Side-chain changes at the interface of an antibody Fv with a Flavobacterium DUF4844 protein

The starting design was an antibody Fv modelled against helices and adjoining loops of a DUF4844 domain-containing protein from Flavobacterium. All structures and all gains or losses in binding were computed, and none was checked by experiment.

Target sequence: MSKKEDLIIKLLELKSGCKFERNESLFYSGISDNALKMHLNKLLNNSIDDFIFKIKNGADKIEFQKLIEKGVNQFNSFNLDTEERERICLYYEEIMDIIKLESSDGILNKWMYGFDF

Starting design: VH: EVQLQESGPSLVKPSQTLSLTCSVTGDLITKQSWSWIRKFPGNKLEYMGYILPKGDTFYHPSLKSRISITRDTSKNQHYLQLSSVTTEDTATYYCANFMLYYWGEGTLVTVSA VL: DIVLTQSPATLSVTPGDSVSLSCRASQSVSKDLHWYQQKSHESPRLLIKYASTLMSGIPSRFSGSGSGTDFTLSINSVETEDFGMYFCQQRGKGPMTFGGGTKLEIK

A model of the two together, with the target as the first chain:
């Protein structure tokens, strides 16, 4: 199995999973509004598809970081609180772990903490 | 149950580096984000910064030139370093998870000549 | 930085009294405002998250309300175990910040 195929399989597993559900080990309450949950799932899955495309076409660190920035900015219009914003950051941290990206170089922290200017 | 415990020297001389350890039991530190907070004499609380699961950090702007938060995932520990300390850094130091739901017991660090 | 102004600084009461503690933010923080209790020689304990959600294990005499810039922590029928410091904290904008605290003390 090629290294690219292994990364894509792991991303597809993340895409197929139930996301934004209650998670006791993360102290995450989950989203009770099913319409909102489905919508946020779709946005995250679109972002996962962008990563799969970039893996197939070869990408460097900067290109992956731009996908992270594009990905988190999809959520800006929902006026989410810090519980959902942290959870989203943890999903992007999981994506970074899968694709072997060591750092977002502050993109996640800036979005999480200071995007609200 | 997640538990946090701070450890390190209780006395640090001015101009030295304050170094503290947060030991986490009951879950892996790679599963969430972790914070450092300090409480000054007079009950003023200051949020110092945090570290994300992959090691990205955020620091309060007033501390950015002096602070470092790092981790050792094999020991399930994260660390605070604060360089060039003065007596104004005397405080009780707490580690906590990012959302501040769980706090360590706190450790008093006195900066004195 | 968002400044959180708590009032009063000290509140002296008799057990059985009902009280309200105020926290005002310098800018809107929506509902991303949280309340902590700290008793002497203890770590802070989260009482209420997101303005009004009571944490598990916290007595129902505690409640929170507000959104935007004005927030209130209420204690219905204060008990002797409730004396201590109360802090508000915001996470919604810029660096997380705490209010200066309200000391709840026996009259």
């Amino acid at each position: 199995m090629s290294k690219k195929e292994d990364l894509i399989i792991k991303l597809l597993e993340l895409k197929s999973g139930c996301k934004f559900e209650r998670n006791e080990s993360l102290f995450y309450s989950g989203i009770s509004d099913n319409a909102l949950k489905m919508h946020l799932n779709k946005l995250l899955n679109n972002s996962i598809d962008d990563f799969i495309f970039k893996i197939k076409n070869g990408a460097d660190k900067i290109e992956f970081q731009k996908l992270i920035e594009k990905g988190v900015n999809q959520f800006n219009s929902f006026n989410l609180d810090t519980e959902e914003r942290e959870r989203i950051c943890l999903y992007y941290e999981e994506i970074m772990d899968i694709i072997k990206l060591e750092s977002s170089d502050g993109i996640l922290n800036k979005w999480m903490y200071g995007f609200d200017f | 149950e997640v538990q946090l415990q701070e450890s390190g020297p209780s006395l640090v001389k001015p101009s030295q580096t304050l170094s503290l350890t947060c030991s986490v039991t009951g879950d892996l530190i790679t599963k969430q984000s972790w914070s450092w907070i300090r409480k000054f004499p007079g009950n003023k609380l200051e949020y110092m910064g945090y570290i994300l699961p992959k090691g990205d950090t955020f620091y309060h702007p007033s501390l950015k030139s002096r602070i470092s938060i790092t981790r050792d995932t094999s020991k399930n520990q994260h660390y605070l370093q604060l360089s060039s300390v003065t007596t104004e850094d005397t405080a009780t130091y707490y580690c906590a998870n990012f959302m501040l739901y769980y706090w360590g017991e706190g450790t008093l660090v006195t900066v004195s000549a | 930085d968002i400044v959180l102004t708590q009032s009063p600084a000290t509140l002296s009461v008799t057990p059985g009294d009902s009280v309200s503690l105020s926290c005002r933010a310098s800018q809107s923080v929506s509902k991303d405002l949280h309340w902590y209790q700290q008793k002497s020689h203890e770590s802070p304990r989260l009482l209420i998250k997101y303005a009004s959600t009571l944490m598990s294990g916290i007595p129902s005499r505690f409640s929170g309300s507000g959104s935007g810039t004005d927030f209130t922590l209420s204690i219905n029928s204060v008990e002797t175990e409730d004396f201590g410091m109360y802090f508000c904290q915001q996470r919604g904008k810029g660096p997380m910040t705490f209010g200066g605290g309200t000391k709840l003390e026996i009259k």

Residues were numbered sequentially along each chain, with H: marking the heavy chain, L: the light chain and no prefix the target. CDR-H2 lay across E93, D97, L108 and N109, while CDR-H3 reached F27, T82, E83, E86 and M112. The first two light-chain CDRs gathered around T82, and CDR-L3 met Y113. Each design was compared with the parent sequence, meaning the best design up to that point.

The first change, H:P53→A, replaced a CDR-H2 proline that rested against L90 and E93. It was predicted to weaken binding greatly, and the complex could not be modelled reliably. In this sequence context, the proline ring may have supplied packing or loop rigidity that alanine did not.

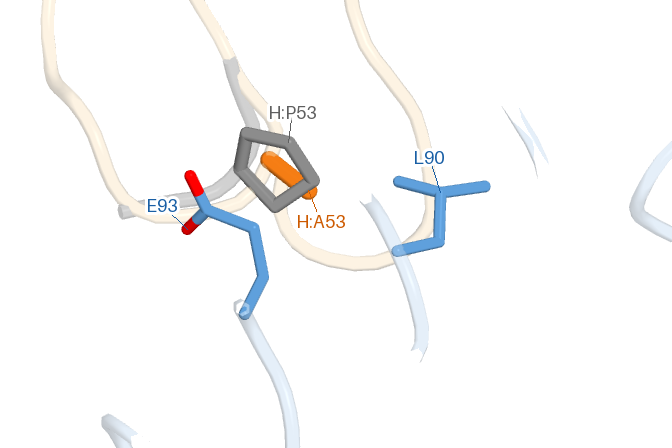
H:P53→A beside L90 and E93, with the old side chain in gray, the new one in orange and target residues in blue. Dashes in these pictures mark polar contacts in a single prediction; some don't hold up in repeat predictions, and the text doesn't count them.

The next design combined H:Y50→T with H:F58→I. Both rings had touched Y113, and the tyrosine also hydrogen-bonded to N109. The pair was predicted to diminish binding sharply, with no dependable placement of the Fv. Smaller, branched side chains probably could not cover the same surface, although neither change was tested alone.

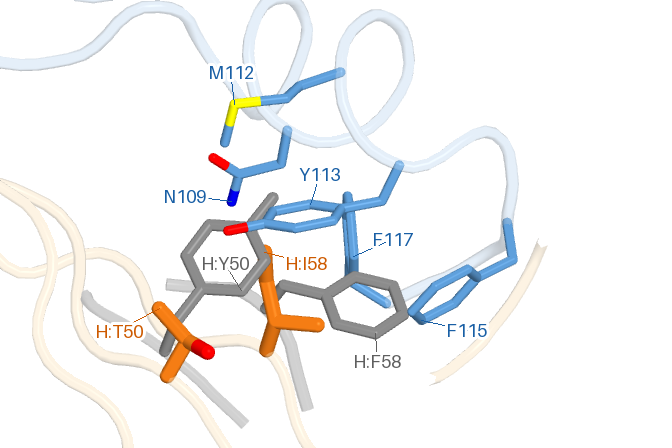
H:Y50→T and H:F58→I near target residues N109, M112 and Y113.

H:L52→H exchanged a leucine lying against E93 and L108. Histidine was predicted to weaken binding, and its contacts remained uncertain. A rigid, polar ring may have suited the surface around L108 less well than an aliphatic chain.

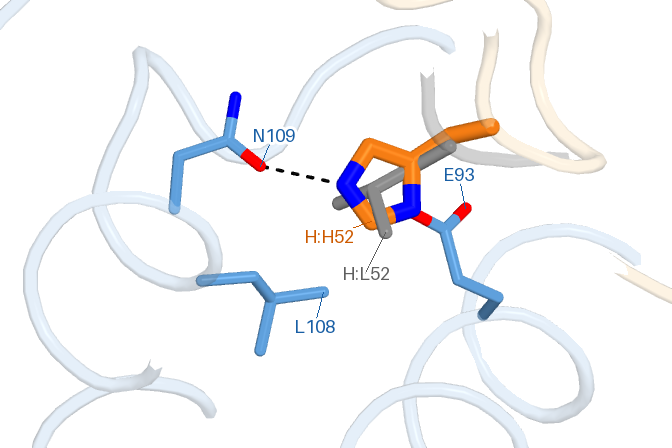
H:L52→H with target residues E93, L108 and N109.

In CDR-H1, H:D27→G removed a side chain that only grazed S25. This was predicted to diminish binding, and no clear binding geometry emerged. So slight a contact hardly explained the result, though glycine may have loosened the loop.

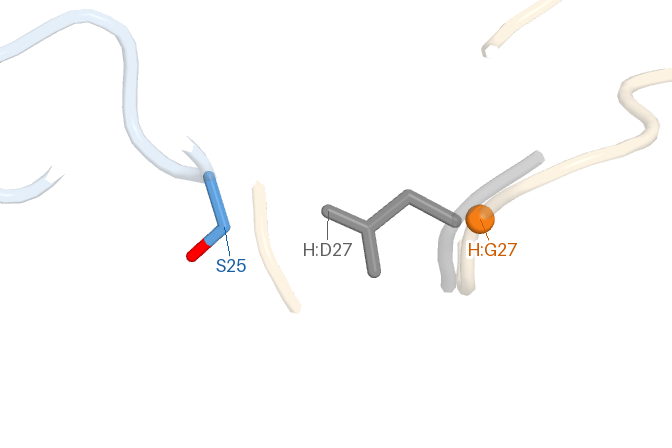
H:D27→G next to target residue S25.

On the light chain, L:K49→V was paired with L:P95→F. The framework lysine had hydrogen-bonded to S29, and the CDR-L3 proline had brushed Y113. Together the changes were predicted to weaken binding severely, leaving no trustworthy model of the complex. The lost polar group, a reshaped CDR-L3 or both could have been responsible.

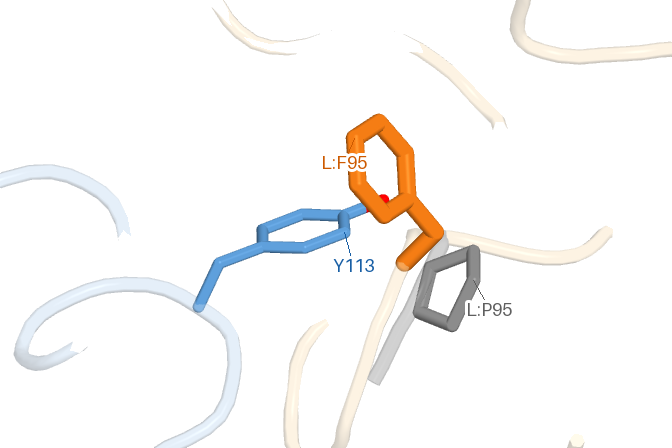
L:P95→F next to target residue Y113.

H:D27→W revisited the position near S25, alongside H:F98→E in CDR-H3, where phenylalanine had leaned on E86 and M112. The combination was predicted to diminish binding greatly, and the interface was unresolved. Glutamate would plausibly have given up nonpolar contact with M112 while repelling E86, but the tryptophan's share was unknown.

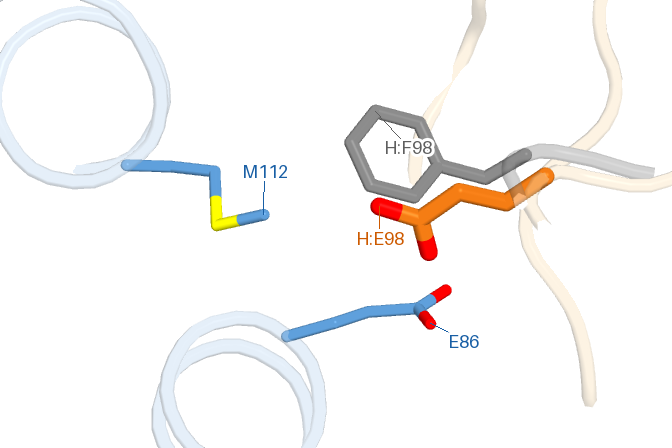
H:F98→E with target residues E86 and M112.

L:G94→L added a side chain to CDR-L3 where glycine had formed a backbone-to-backbone hydrogen bond with Y113. It was predicted to boost binding greatly, and this design became the parent sequence. Leucine lay against Y113 in place of that bond. Across the interface, H:V2 and H:D27 engaged S25, the latter by a hydrogen bond, and H:N97 met F27. H:Y50 lost touch with Y113 and H:L52 with E93, while H:D56 no longer sat close to the like charge of E93. The benefit probably reflected both nonpolar burial at Y113 and a resettling of the Fv.

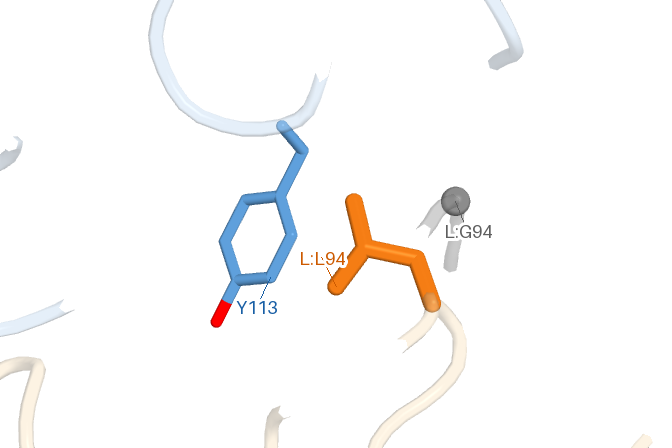
L:G94→L beside target residue Y113.

On this background, H:N97→F and H:F98→L altered neighbouring CDR-H3 residues. The asparagine had touched F27, and the phenylalanine E86, M112 and Y113. These changes were predicted to weaken binding substantially, and no reliable arrangement was found. A ring at H:97 may have crowded F27, or leucine may have been too small to span the surface that H:F98 covered.

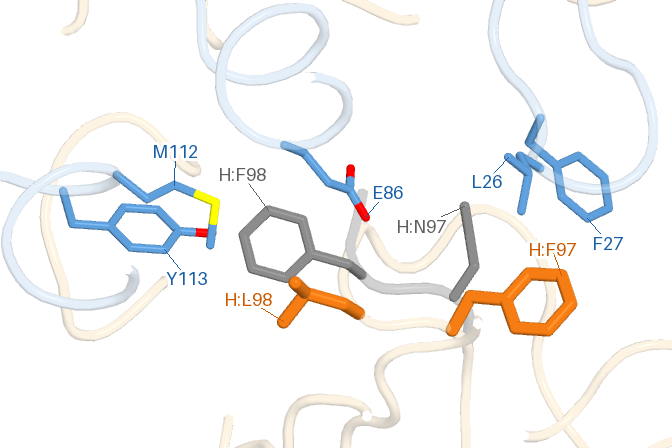
H:N97→F and H:F98→L among target residues F27, E86, M112 and Y113.

Another design joined H:L52→M to H:P53→A. In the parent sequence, the leucine contacted N109 and the proline L90 and E93. The pair was predicted to strengthen binding, and both changes were carried forward. Methionine reached C89, E93, L108, N109 and M112, whereas alanine only skimmed L90 and E93. The long, flexible methionine seemed to fill space between two helical stretches of the target. Since H:P53→A alone had fared badly in the starting design, its effect apparently depended on context, perhaps on H:M52 or on the fit adopted with L:L94.

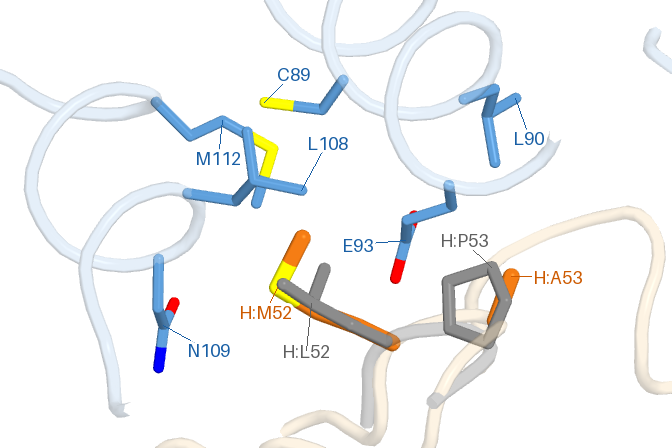
H:L52→M and H:P53→A with target residues C89, L90, E93, L108, N109 and M112.

H:Y50→Q was then combined with L:G92→R. The tyrosine had hydrogen-bonded to N109 and rested against it and M112, while the glycine had lightly touched Y113. The two were predicted to diminish binding markedly, and the Fv could not be placed with confidence. As with threonine earlier, loss of the ring at H:50 was a plausible cause, though a bulky arginine near Y113 could also have interfered.

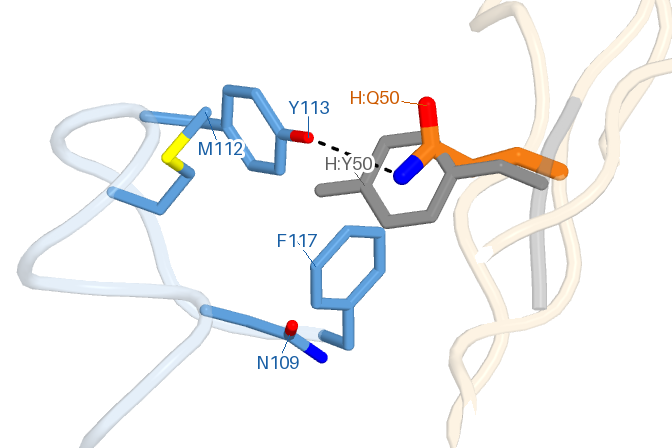
H:Y50→Q near target residues N109, M112 and Y113.

H:F98→K and L:L94→E introduced charges where phenylalanine had contacted E86, M112 and Y113, and leucine Y113, F115 and F117. They were predicted to weaken binding greatly. Lysine formed a salt bridge with E86 and glutamate a hydrogen bond with N109, and both still touched Y113, but their contacts with M112, F115 and F117 disappeared. CDR-H2 likewise gained hydrogen bonds while H:Y50 and H:M52 lost packing. The new polar interactions apparently did not repay the lost nonpolar contact and the cost of stripping water from charged groups.

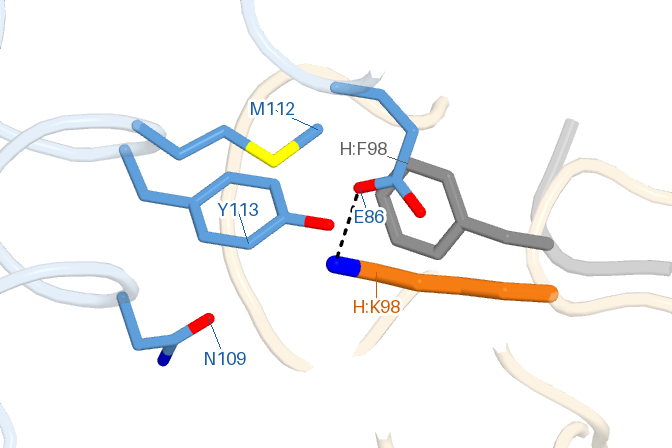
H:F98→K with target residues E86, N109, M112 and Y113.

The single change H:Y101→L replaced a CDR-H3 tyrosine that lay against F27 and E83 and hydrogen-bonded to the latter. Leucine was predicted to diminish binding sharply. It kept F27 but lost E83, and H:M99 parted from T82. Tyrosine probably suited this site because its ring could meet an aromatic neighbour while its hydroxyl reached a carboxylate.

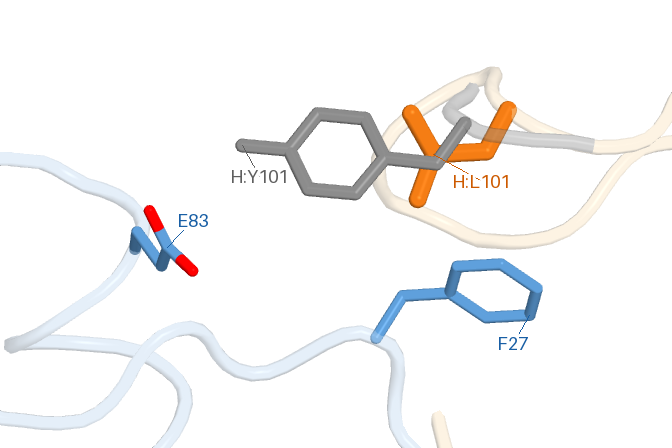
H:Y101→L with target residues F27 and E83.

H:T57→S and L:L94→S shortened a threonine whose backbone hydrogen-bonded to N109 and the leucine that touched Y113, F115 and F117. The serines were predicted to weaken binding by a wide margin. H:S57 made no lasting contact with the target and L:S94 no longer reached F117, although H:Y50, H:D56 and H:F58 picked up interactions. Reduced nonpolar bulk at L:94 would fit the results with glycine and glutamate, but the lost bond at H:57 may have mattered too.

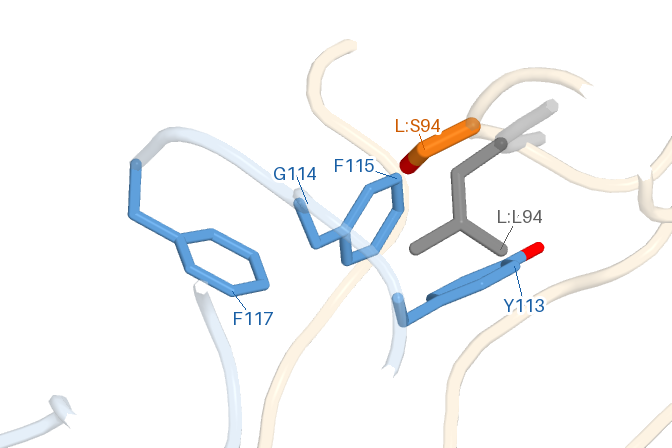
L:L94→S near target residues Y113, F115 and F117.

H:K54→R was made together with H:Y101→H. The lysine had run along E93, M96 and D97, with a backbone hydrogen bond to E93 and a salt bridge to D97, while the tyrosine had spanned F27 and E83. This pairing was predicted to diminish binding greatly. Arginine preserved the lysine's interactions and added a hydrogen bond to the backbone of target residue L101, whereas histidine retained only F27. Elsewhere, H:Y50 and H:M52 withdrew from M112, and L:R91 lost its hydrogen bond to T82. The resemblance to H:Y101→L pointed to the loss of E83, without ruling out a cost from arginine.

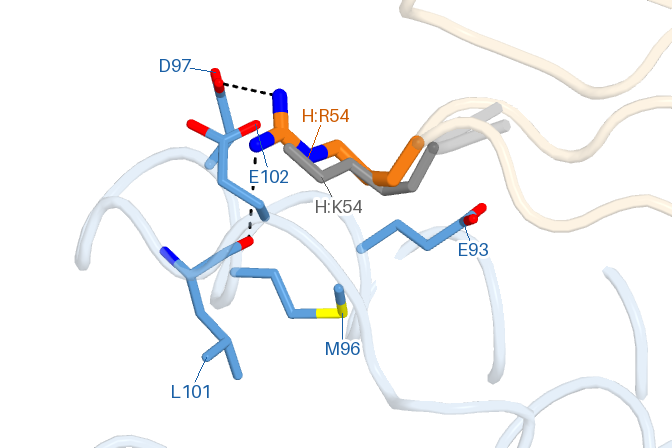
H:K54→R with target residues E93, M96, D97 and L101.

H:M99→L and L:D32→E approached T82 from both chains. The methionine had touched T82, E83 and E86, and the CDR-L1 aspartate had hydrogen-bonded to T82. The changes were predicted to boost binding, and both were kept. Leucine held T82 and E83 but gave up E86, while glutamate lay against T82 and hydrogen-bonded to its side chain and backbone. H:A53 gained a backbone hydrogen bond to E93 and L:M96 met Y113, although L:R91 released T82. Glutamate's extra reach may have improved the fit, but its contribution could not be separated from that of leucine.

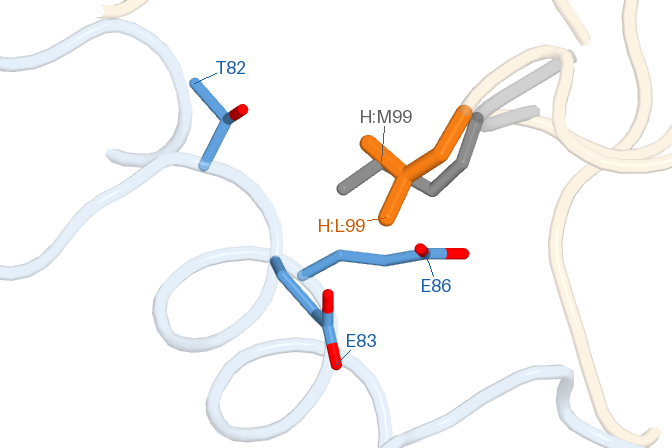
H:M99→L beside target residues T82, E83 and E86.

That design was the best overall. It carried H:L52→M, H:P53→A, H:M99→L, L:D32→E and L:G94→L, which together were predicted to strengthen binding greatly over the starting design, and its interface was modelled with confidence.

Final design: VH: EVQLQESGPSLVKPSQTLSLTCSVTGDLITKQSWSWIRKFPGNKLEYMGYIMAKGDTFYHPSLKSRISITRDTSKNQHYLQLSSVTTEDTATYYCANFLLYYWGEGTLVTVSA VL: DIVLTQSPATLSVTPGDSVSLSCRASQSVSKELHWYQQKSHESPRLLIKYASTLMSGIPSRFSGSGSGTDFTLSINSVETEDFGMYFCQQRGKLPMTFGGGTKLEIK

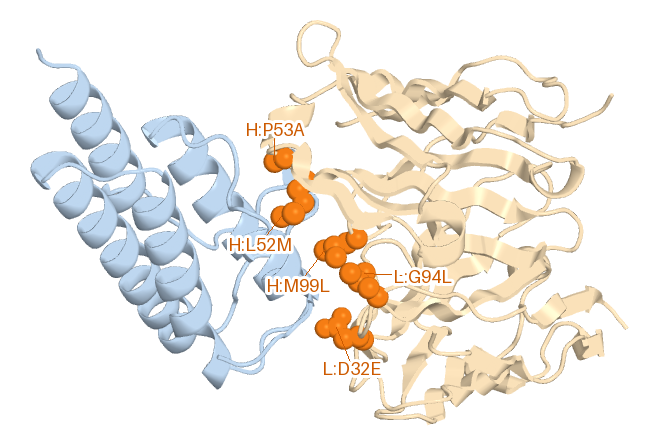
The whole final complex, with the target in pale blue, the binder in pale orange and side chains that differ from the start as orange spheres.

Overall, the predictions favored nonpolar cover of the target surface formed by L108, M112 and Y113. Leucine at L:94 had the clearest support, being the only improvement made in isolation. Evidence from paired changes favored a flexible methionine at H:52, accompanied by alanine at H:53, and aromatic rings at H:50 and H:98. Around F27, T82 and E83, the preferred residues were tyrosine at H:101, offering both a ring and a hydroxyl, and glutamate at L:32 together with leucine at H:99. The best model also had H:K54 and L:K49 in salt bridges with D97 and E83, respectively, and the backbone of H:T57 bonded to N109, though none of these positions was varied alone.

The predictions disfavored charged or small polar residues at L:94, charges at H:98, non-aromatic replacements at H:50, histidine at H:52, glycine at H:27 and side chains at H:101 that could not reach E83. Added hydrogen bonds or salt bridges were not expected to strengthen binding where they came at the expense of nonpolar contact around M112 and Y113.